# Tuning a minibinder against an HNH nuclease domain

A helical surface that mixes charged side chains with aromatic rings poses a chemical problem: a binder must cover the rings without stranding the charges away from water. Here the surface belongs to an HNH nuclease domain-containing protein from Nitrososphaerota, and the binder has 68 residues. All structures and binding changes are computed predictions, with nothing measured at the bench.

Target: MTKNLTDRMKGEFLDILIGRDEGYSCWYCHKPFSLSQSKEEGHLYDHLNNNRSDNRIDNLVLCCRRCNNTKPTDFDMQILASEKLRDNEKRHYMREKTNSKSPRQDSEVQISKENYQICYRYVLKNVDAFGEIDFKETVNSVVYQCRQNNNTGSPQSVYNYLKVICSMESPYEIVKDKVKIIRRKQVK

Starting binder: MLTFEEAEEHAERAAEELIERGKLSRNDIDAALQKFEAFVQQNGDFSEEELARIGVVYLRRVARARRR

Backbone model:
């Protein structure tokens, strides 16, 4: 099997990845890529399972250079990558199994976007009001709200939303002292 | 229809009612806020950002009470 992602495959996949992953931005930290296309501000292709010979679109996300450099040694990013690959493969299998489509798949993607927004708004409101919030209580509260809103949501999903919300380029951070908390990053 | 300033006043009052009842567990706060936000949404035309800001007014009032 071919080993490297070719320039032709990169071109073919770019628009698909932008559509699938909801924007021209790093999948891990959500930083928008620069239209200037400088090496530091352009996009890279990250192989979710770290196998650079596995060039299925399910195994690819767009990422920034910083996240690409951090991922190999960051366990939380590896977990997110593994779950993203699993979700992409599940979506791909369901599409191939049914020709009529995509209403169920589109519905699941829309629900995930809504649940992510519930989580993001929860973090914004509660950190802004309380300063610091407990990580586990936040997971439980957001799961409850997702279930009230659209009868979905799980601790694992919300855990992954919080990792994205609290990524390196975001305004929030997860900090562990005696307990795990979420707070706004300090201005430097 | 509520103005943004009226919604903020309602948020303070809703938080004070919760505080007076002494129901300050996280679940009580979240449930009351959800009910309040539904009321605001039904009686005003607010963006998601405005709804979030109104929610912060409610939560800051609760946060002050819990610190005591």
């Amino acid at each position: 099997m071919t080993k490297n992602l070719t320039d032709r495959m990169k071109g073919e996949f770019l628009d698909i990845l932008i559509g699938r992953d909801e924007g021209y931005s790093c999948w891990y930290c959500h930083k928008p890529f620069s239209l200037s296309q400088s090496k530091e501000e352009g996009h890279l292709y990250d192989h979710l399972n770290n196998n650079r010979s596995d060039n299925r679109i399910d195994n690819l996300v767009l990422c920034c250079r910083r996240c690409n450099n951090t991922k190999p040694t960051d366990f939380d990013m590896q977990i997110l990558a593994s779950e993203k690959l699993r979700d992409n493969e599940k979506r791909h299998y369901m599409r191939e199994k049914t020709n009529s489509k995509s209403p169920r798949q589109d519905s699941e993607v829309q629900i995930s976007k809504e649940n992510y927004q519930i989580c993001y708004r929860y973090v914004l409101k509660n950190v802004d009001a309380f300063g610091e919030i407990d990580f586990k209580e936040t997971v439980n509260s957001v799961v409850y709200q997702c279930r009230q809103n659209n009868n979905t949501g799980s601790p694992q999903s919300v855990y992954n939303y919080l990792k994205v919300i609290c990524s390196m380029e975001s305004p929030y951070e997860i900090v562990k002292d005696k307990v795990k908390i979420i707070r706004r990053k300090q201005v430097k | 229809m509520l103005t943004f300033e009226e919604a903020e006043e309602h948020a303070e009052r809703a938080a004070e009612e919760l505080i007076e009842r002494g129901k300050l567990s996280r679940n009580d706060i979240d449930a009351a806020l959800q009910k309040f936000e539904a009321f605001v949404q039904q009686n005003g035309d607010f963006s998601e950002e405005e709804l979030a800001r109104i929610g912060v007014v409610y939560l800051r009032r609760v946060a002050r009470a819990r610190r005591r």

Mutations are always in the binder, and each variant is built on and compared with the current lead, the best design so far.

## E16D and Q34M

The starting binder has no reliable docked position, so neither E16 in helix 1 nor Q34 in helix 2 has known partners. The predicted verdict on E16D with Q34M is beneficial, making this the current lead. M34 lies against target Y144, Q145 and Q148, while D16 finds no lasting partner. Methionine's flexible, nonpolar chain plausibly suits that patch, though neither mutation is tested alone.

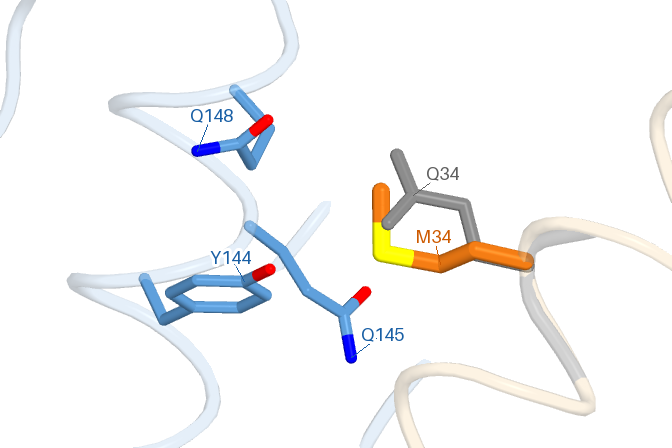
Q34M beside target Y144, Q145 and Q148, with the old binder overlaid on the new pose (old side chain gray, new orange, target residues blue). Here and below, any dashes link polar atoms that lie close in one sampled model; a bond that most other predictions lack is treated as absent in the text.

## R26L and R60A

Binder R26, in helix 2, hydrogen-bonds to target Y122 and N126 and rests against E137. Binder R60, in helix 3, forms a salt bridge with target D128 and touches A129. Following R26L and R60A, the modelled complex is far less stable. No convincing arrangement remains, probably because neither replacement can make arginine's polar bonds.

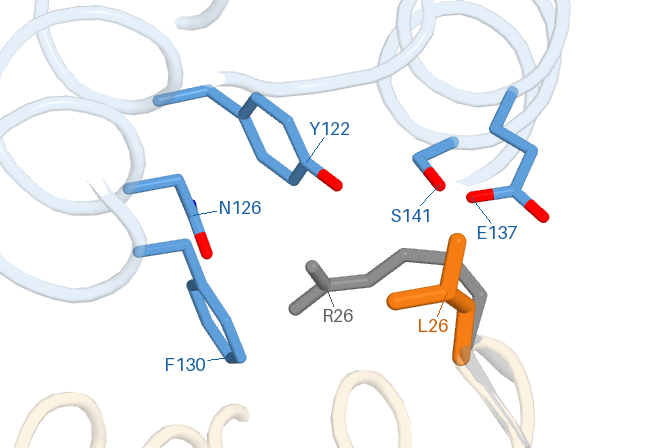
R26L overlaid on the earlier pose, with target Y122, N126, F130, E137 and S141.

## S47Y and A63Y

Binder S47, in a loop, grazes target E83, while A63 in helix 3 sits against target F130. With tyrosine at both positions, the prediction is far worse than for the current lead. Docking becomes uncertain. A ring may not fit beside F130, but S47Y could also be responsible.

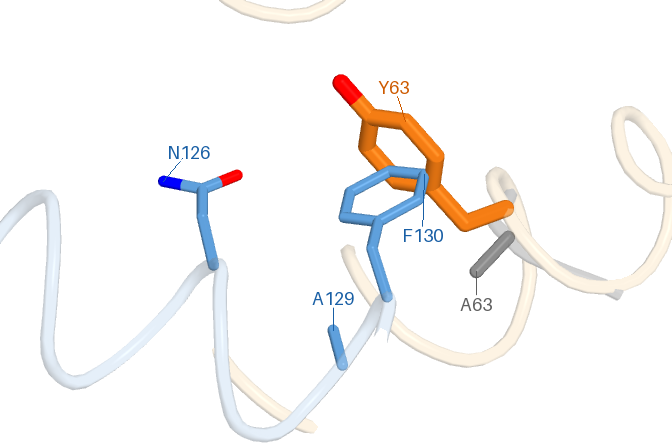
A63Y overlaid on the earlier pose, with target N126, A129 and F130.

## A52D

Binder A52, in helix 3, only brushes target I79 and K125. The A52D mutation greatly boosts predicted affinity and joins the current lead. D52 forms salt bridges with target R121 and K125, so the gain likely comes from placing an acid beside these positive charges. Nearby, binder E48 trades its salt bridge with target R86 for contact with R121, and binder E49 leaves target I79.

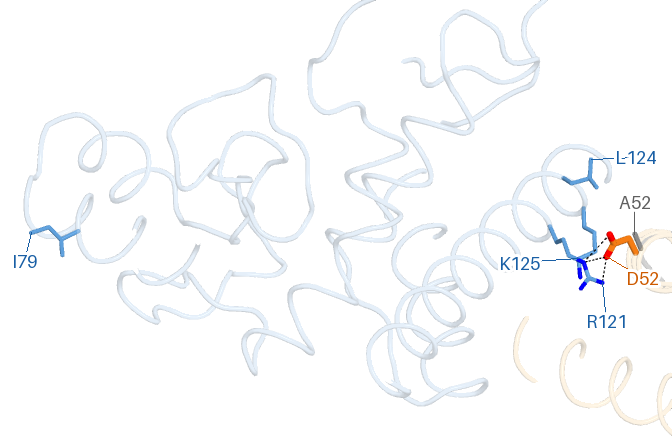
A52D with target I79, R121, L124 and K125.

## R26W

Tryptophan replaces binder R26, the partner of target Y122, N126 and E137. The computed verdict is strongly detrimental. W26 lies against F130 and E137 but loses the hydrogen bonds, suggesting that ring contact cannot replace arginine's polar interactions.

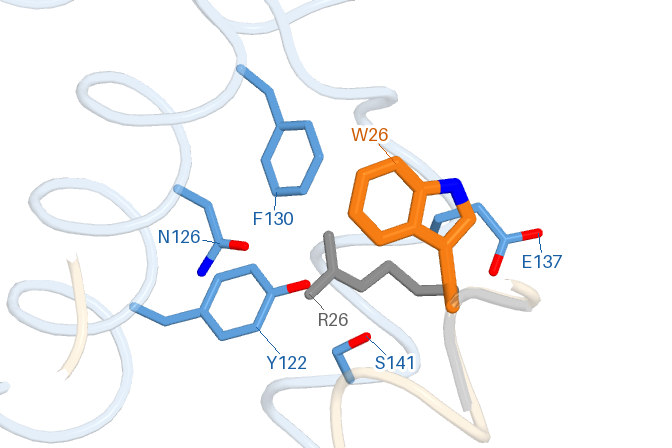
R26W with target Y122, N126, F130, E137 and S141.

## R26K and D30E

Lysine takes the place of binder R26, and glutamate that of D30, which hydrogen-bonds to target S141 from helix 2. Following these mutations, the complex is predicted to be much less stable. K26 keeps the Y122 bond and forms a salt bridge with E137, but loses N126. E30 bonds to both Y122 and S141. Lysine may lack the reach of arginine's branched tip, although the longer acid could also hurt.

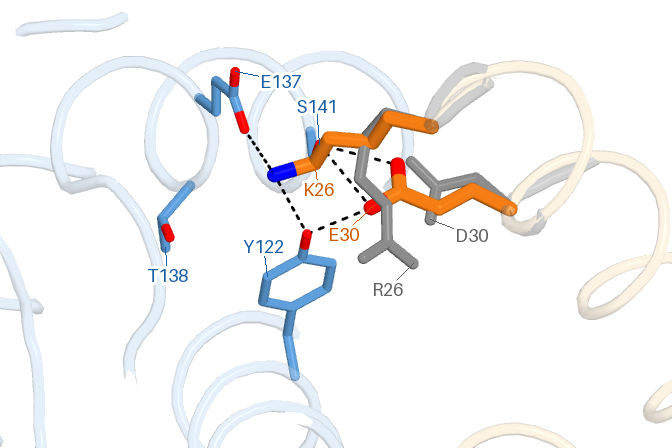
R26K and D30E, with the old binder overlaid on the new pose, beside target Y122, E137, T138 and S141.

## R26K and D52N

R26K now accompanies D52N, which neutralizes the binder's partner for target R121 and K125. Against the current lead, predicted binding is far worse. K26 again misses N126. N52 hydrogen-bonds to target D128 and the K125 backbone, but its salt bridges are gone, as is the one from binder R60 to D128. Lost charge pairing probably contributes.

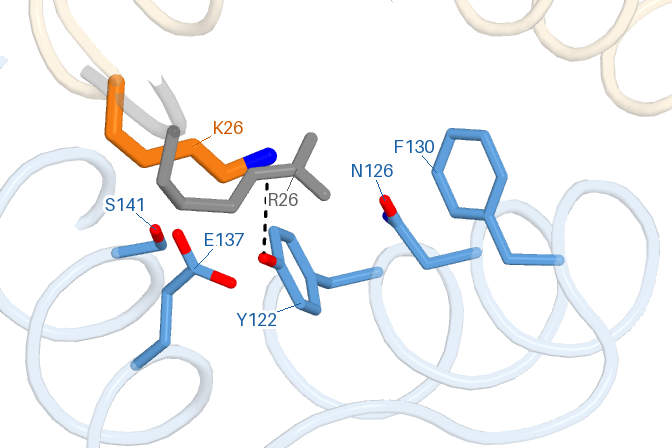
R26K with target Y122, N126, F130, E137 and S141.

## E37Q and E48Q

Binder E37 in helix 2 and E48 in helix 3 form salt bridges with target K125 and R121, respectively. Changing both to glutamine leaves predicted affinity about the same, and the current lead stays. Q37 only skims K125, while Q48 still leans on R121. These charges seem dispensable, perhaps because D52 pairs with the same target residues.

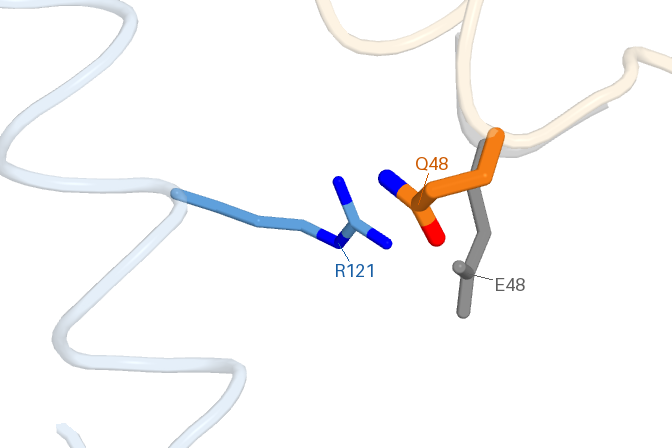
E48Q with target R121.

## L59V and R66Y

In helix 3, binder L59 nestles against target K125, N126 and F130, while R66 just reaches F130. The predicted verdict on L59V with R66Y is severely detrimental. The binder has no dependable placement. Valine may be too short to fill leucine's space, though the tyrosine's part is unknown.

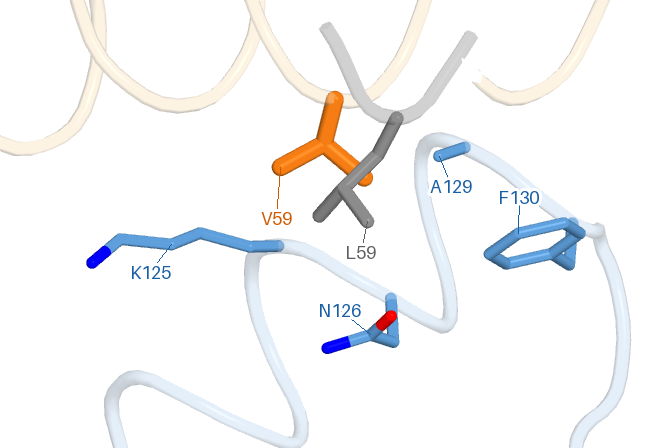
L59V with target K125, N126, A129 and F130.

## E37V and R66K

This variant changes binder E37, paired with target K125, and R66, at the fringe of target F130. Following E37V and R66K, the modelled complex is less stable. V37 loses touch with the target, while K66 still grazes F130. Since glutamine was tolerated at 37, lost charge alone is an unlikely cause; valine's lack of polarity or poor fit in helices may matter.

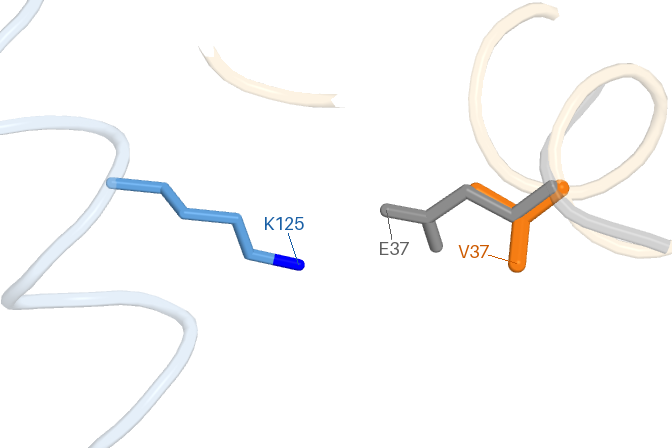
E37V with target K125.

## R26K and D30H

Here R26K comes with D30H, altering the binder residues that hydrogen-bond to target Y122, N126 and S141. The prediction is much worse than for the current lead. Those bonds vanish and the binder shifts: K26 pairs with E137, H30 meets Y122 and Q145, and binder M34 leaves Y144 and Q148. Every R26K variant so far fares badly, which implicates lysine without isolating it.

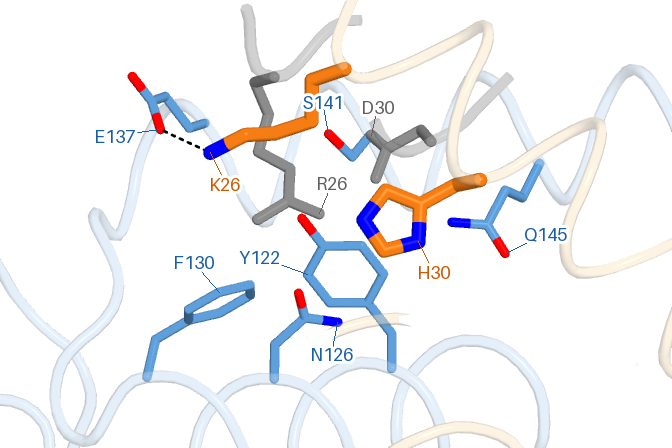
R26K and D30H with target Y122, N126, F130, E137, S141 and Q145.

## L59E and R66F

Glutamate replaces binder L59, which contacts target K125, N126 and F130, and phenylalanine replaces the peripheral R66. These mutations severely compromise predicted affinity, and no credible docking emerges. Burying a charge beside F130 is probably costly, but both L59 variants also put a ring at 66, so the cause stays ambiguous.

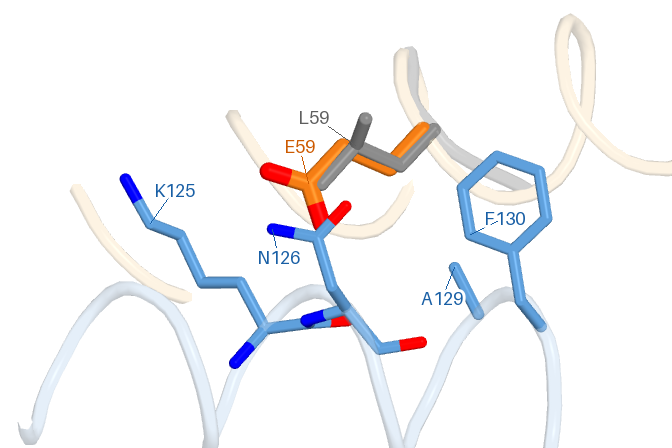
L59E overlaid on the earlier pose, with target K125, N126, A129 and F130.

## G55S and V56I

In helix 3, binder G55 has no consistent partner, and V56 touches target K125. The computed verdict on G55S with V56I is beneficial, and both enter the current lead. S55 brushes K125, while I56 spans K125 and D128. Isoleucine may fill the space better, and replacing glycine may steady the helix.

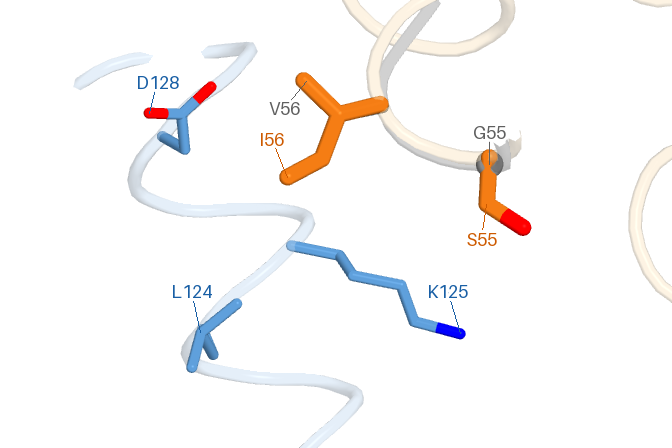
G55S and V56I with target L124, K125 and D128.

## A63L

Leucine replaces binder A63, which faces target F130. Following A63L, the complex is predicted to be far less stable. L63 still meets F130, but binder L59 loses that ring, and the D52–K125 and R60–D128 salt bridges break. Despite new contacts elsewhere, the extra bulk appears to dislodge helix 3, consistent with the A63Y variant.

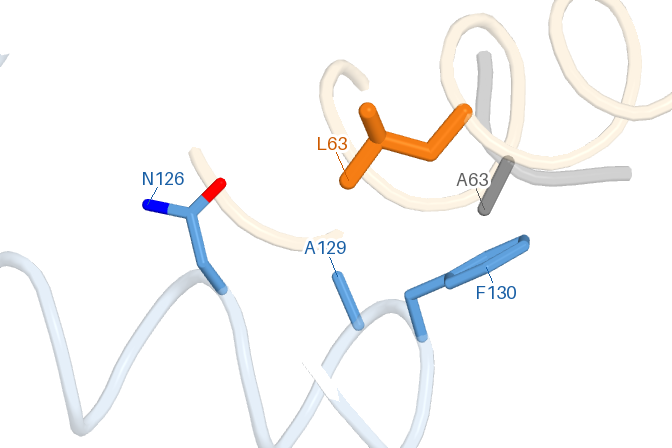
A63L with target N126, A129 and F130.

## R26Q and E49D

Glutamine replaces binder R26, and aspartate replaces E49, which has no regular target partner in helix 3. Predicted binding is worse than for the current lead. Q26 retains the hydrogen bonds to target Y122 and N126 but loses E137, and D49 stays unengaged. Position 26 seems to need both those bonds and the reach to E137.

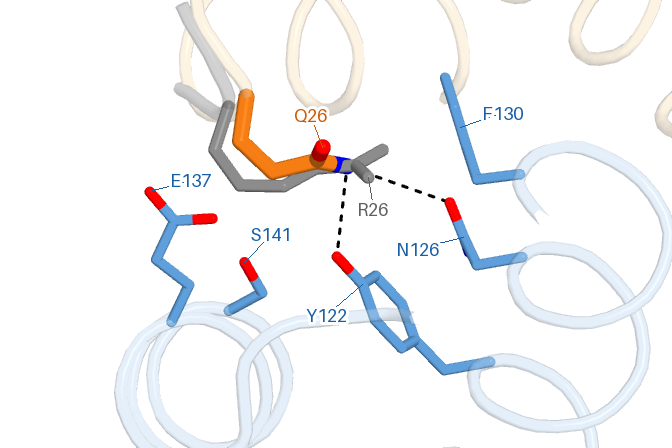
R26Q with target Y122, N126, F130, E137 and S141.

## What this target wants

The best design carries E16D, Q34M, A52D, G55S and V56I. It has a confidently modelled interface and far better predicted binding than the start.

Final binder: MLTFEEAEEHAERAADELIERGKLSRNDIDAALMKFEAFVQQNGDFSEEELDRISIVYLRRVARARRR

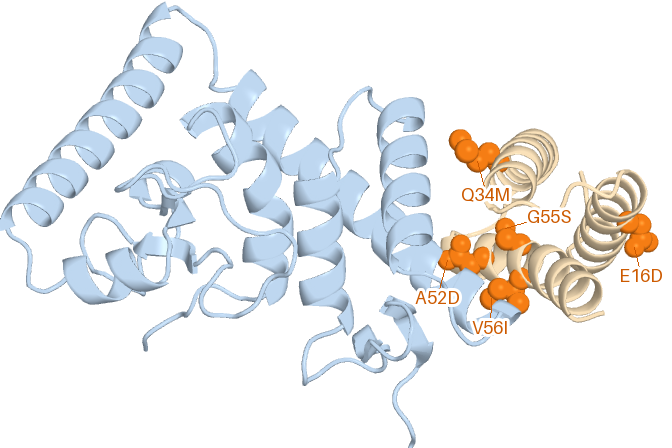
The final complex, with the target pale blue, the binder pale orange and changed side chains as orange spheres.

On binder helix 2, the predictions favor arginine at 26 to link target Y122, N126 and E137, aspartate at 30 for S141, and methionine at 34 against Y144, Q145 and Q148. On helix 3, they favor aspartate at 52 for R121 and K125, serine and isoleucine at 55 and 56, leucine at 59 and alanine at 63 against F130, and arginine at 60 for D128. The single mutations give the firmest evidence, at 26, 52 and 63.

Binder positions 37 and 48 appear to tolerate glutamine. The predictions argue against replacing R26, adding bulk at 63 and, less certainly, neutralizing D52 or shortening or charging L59.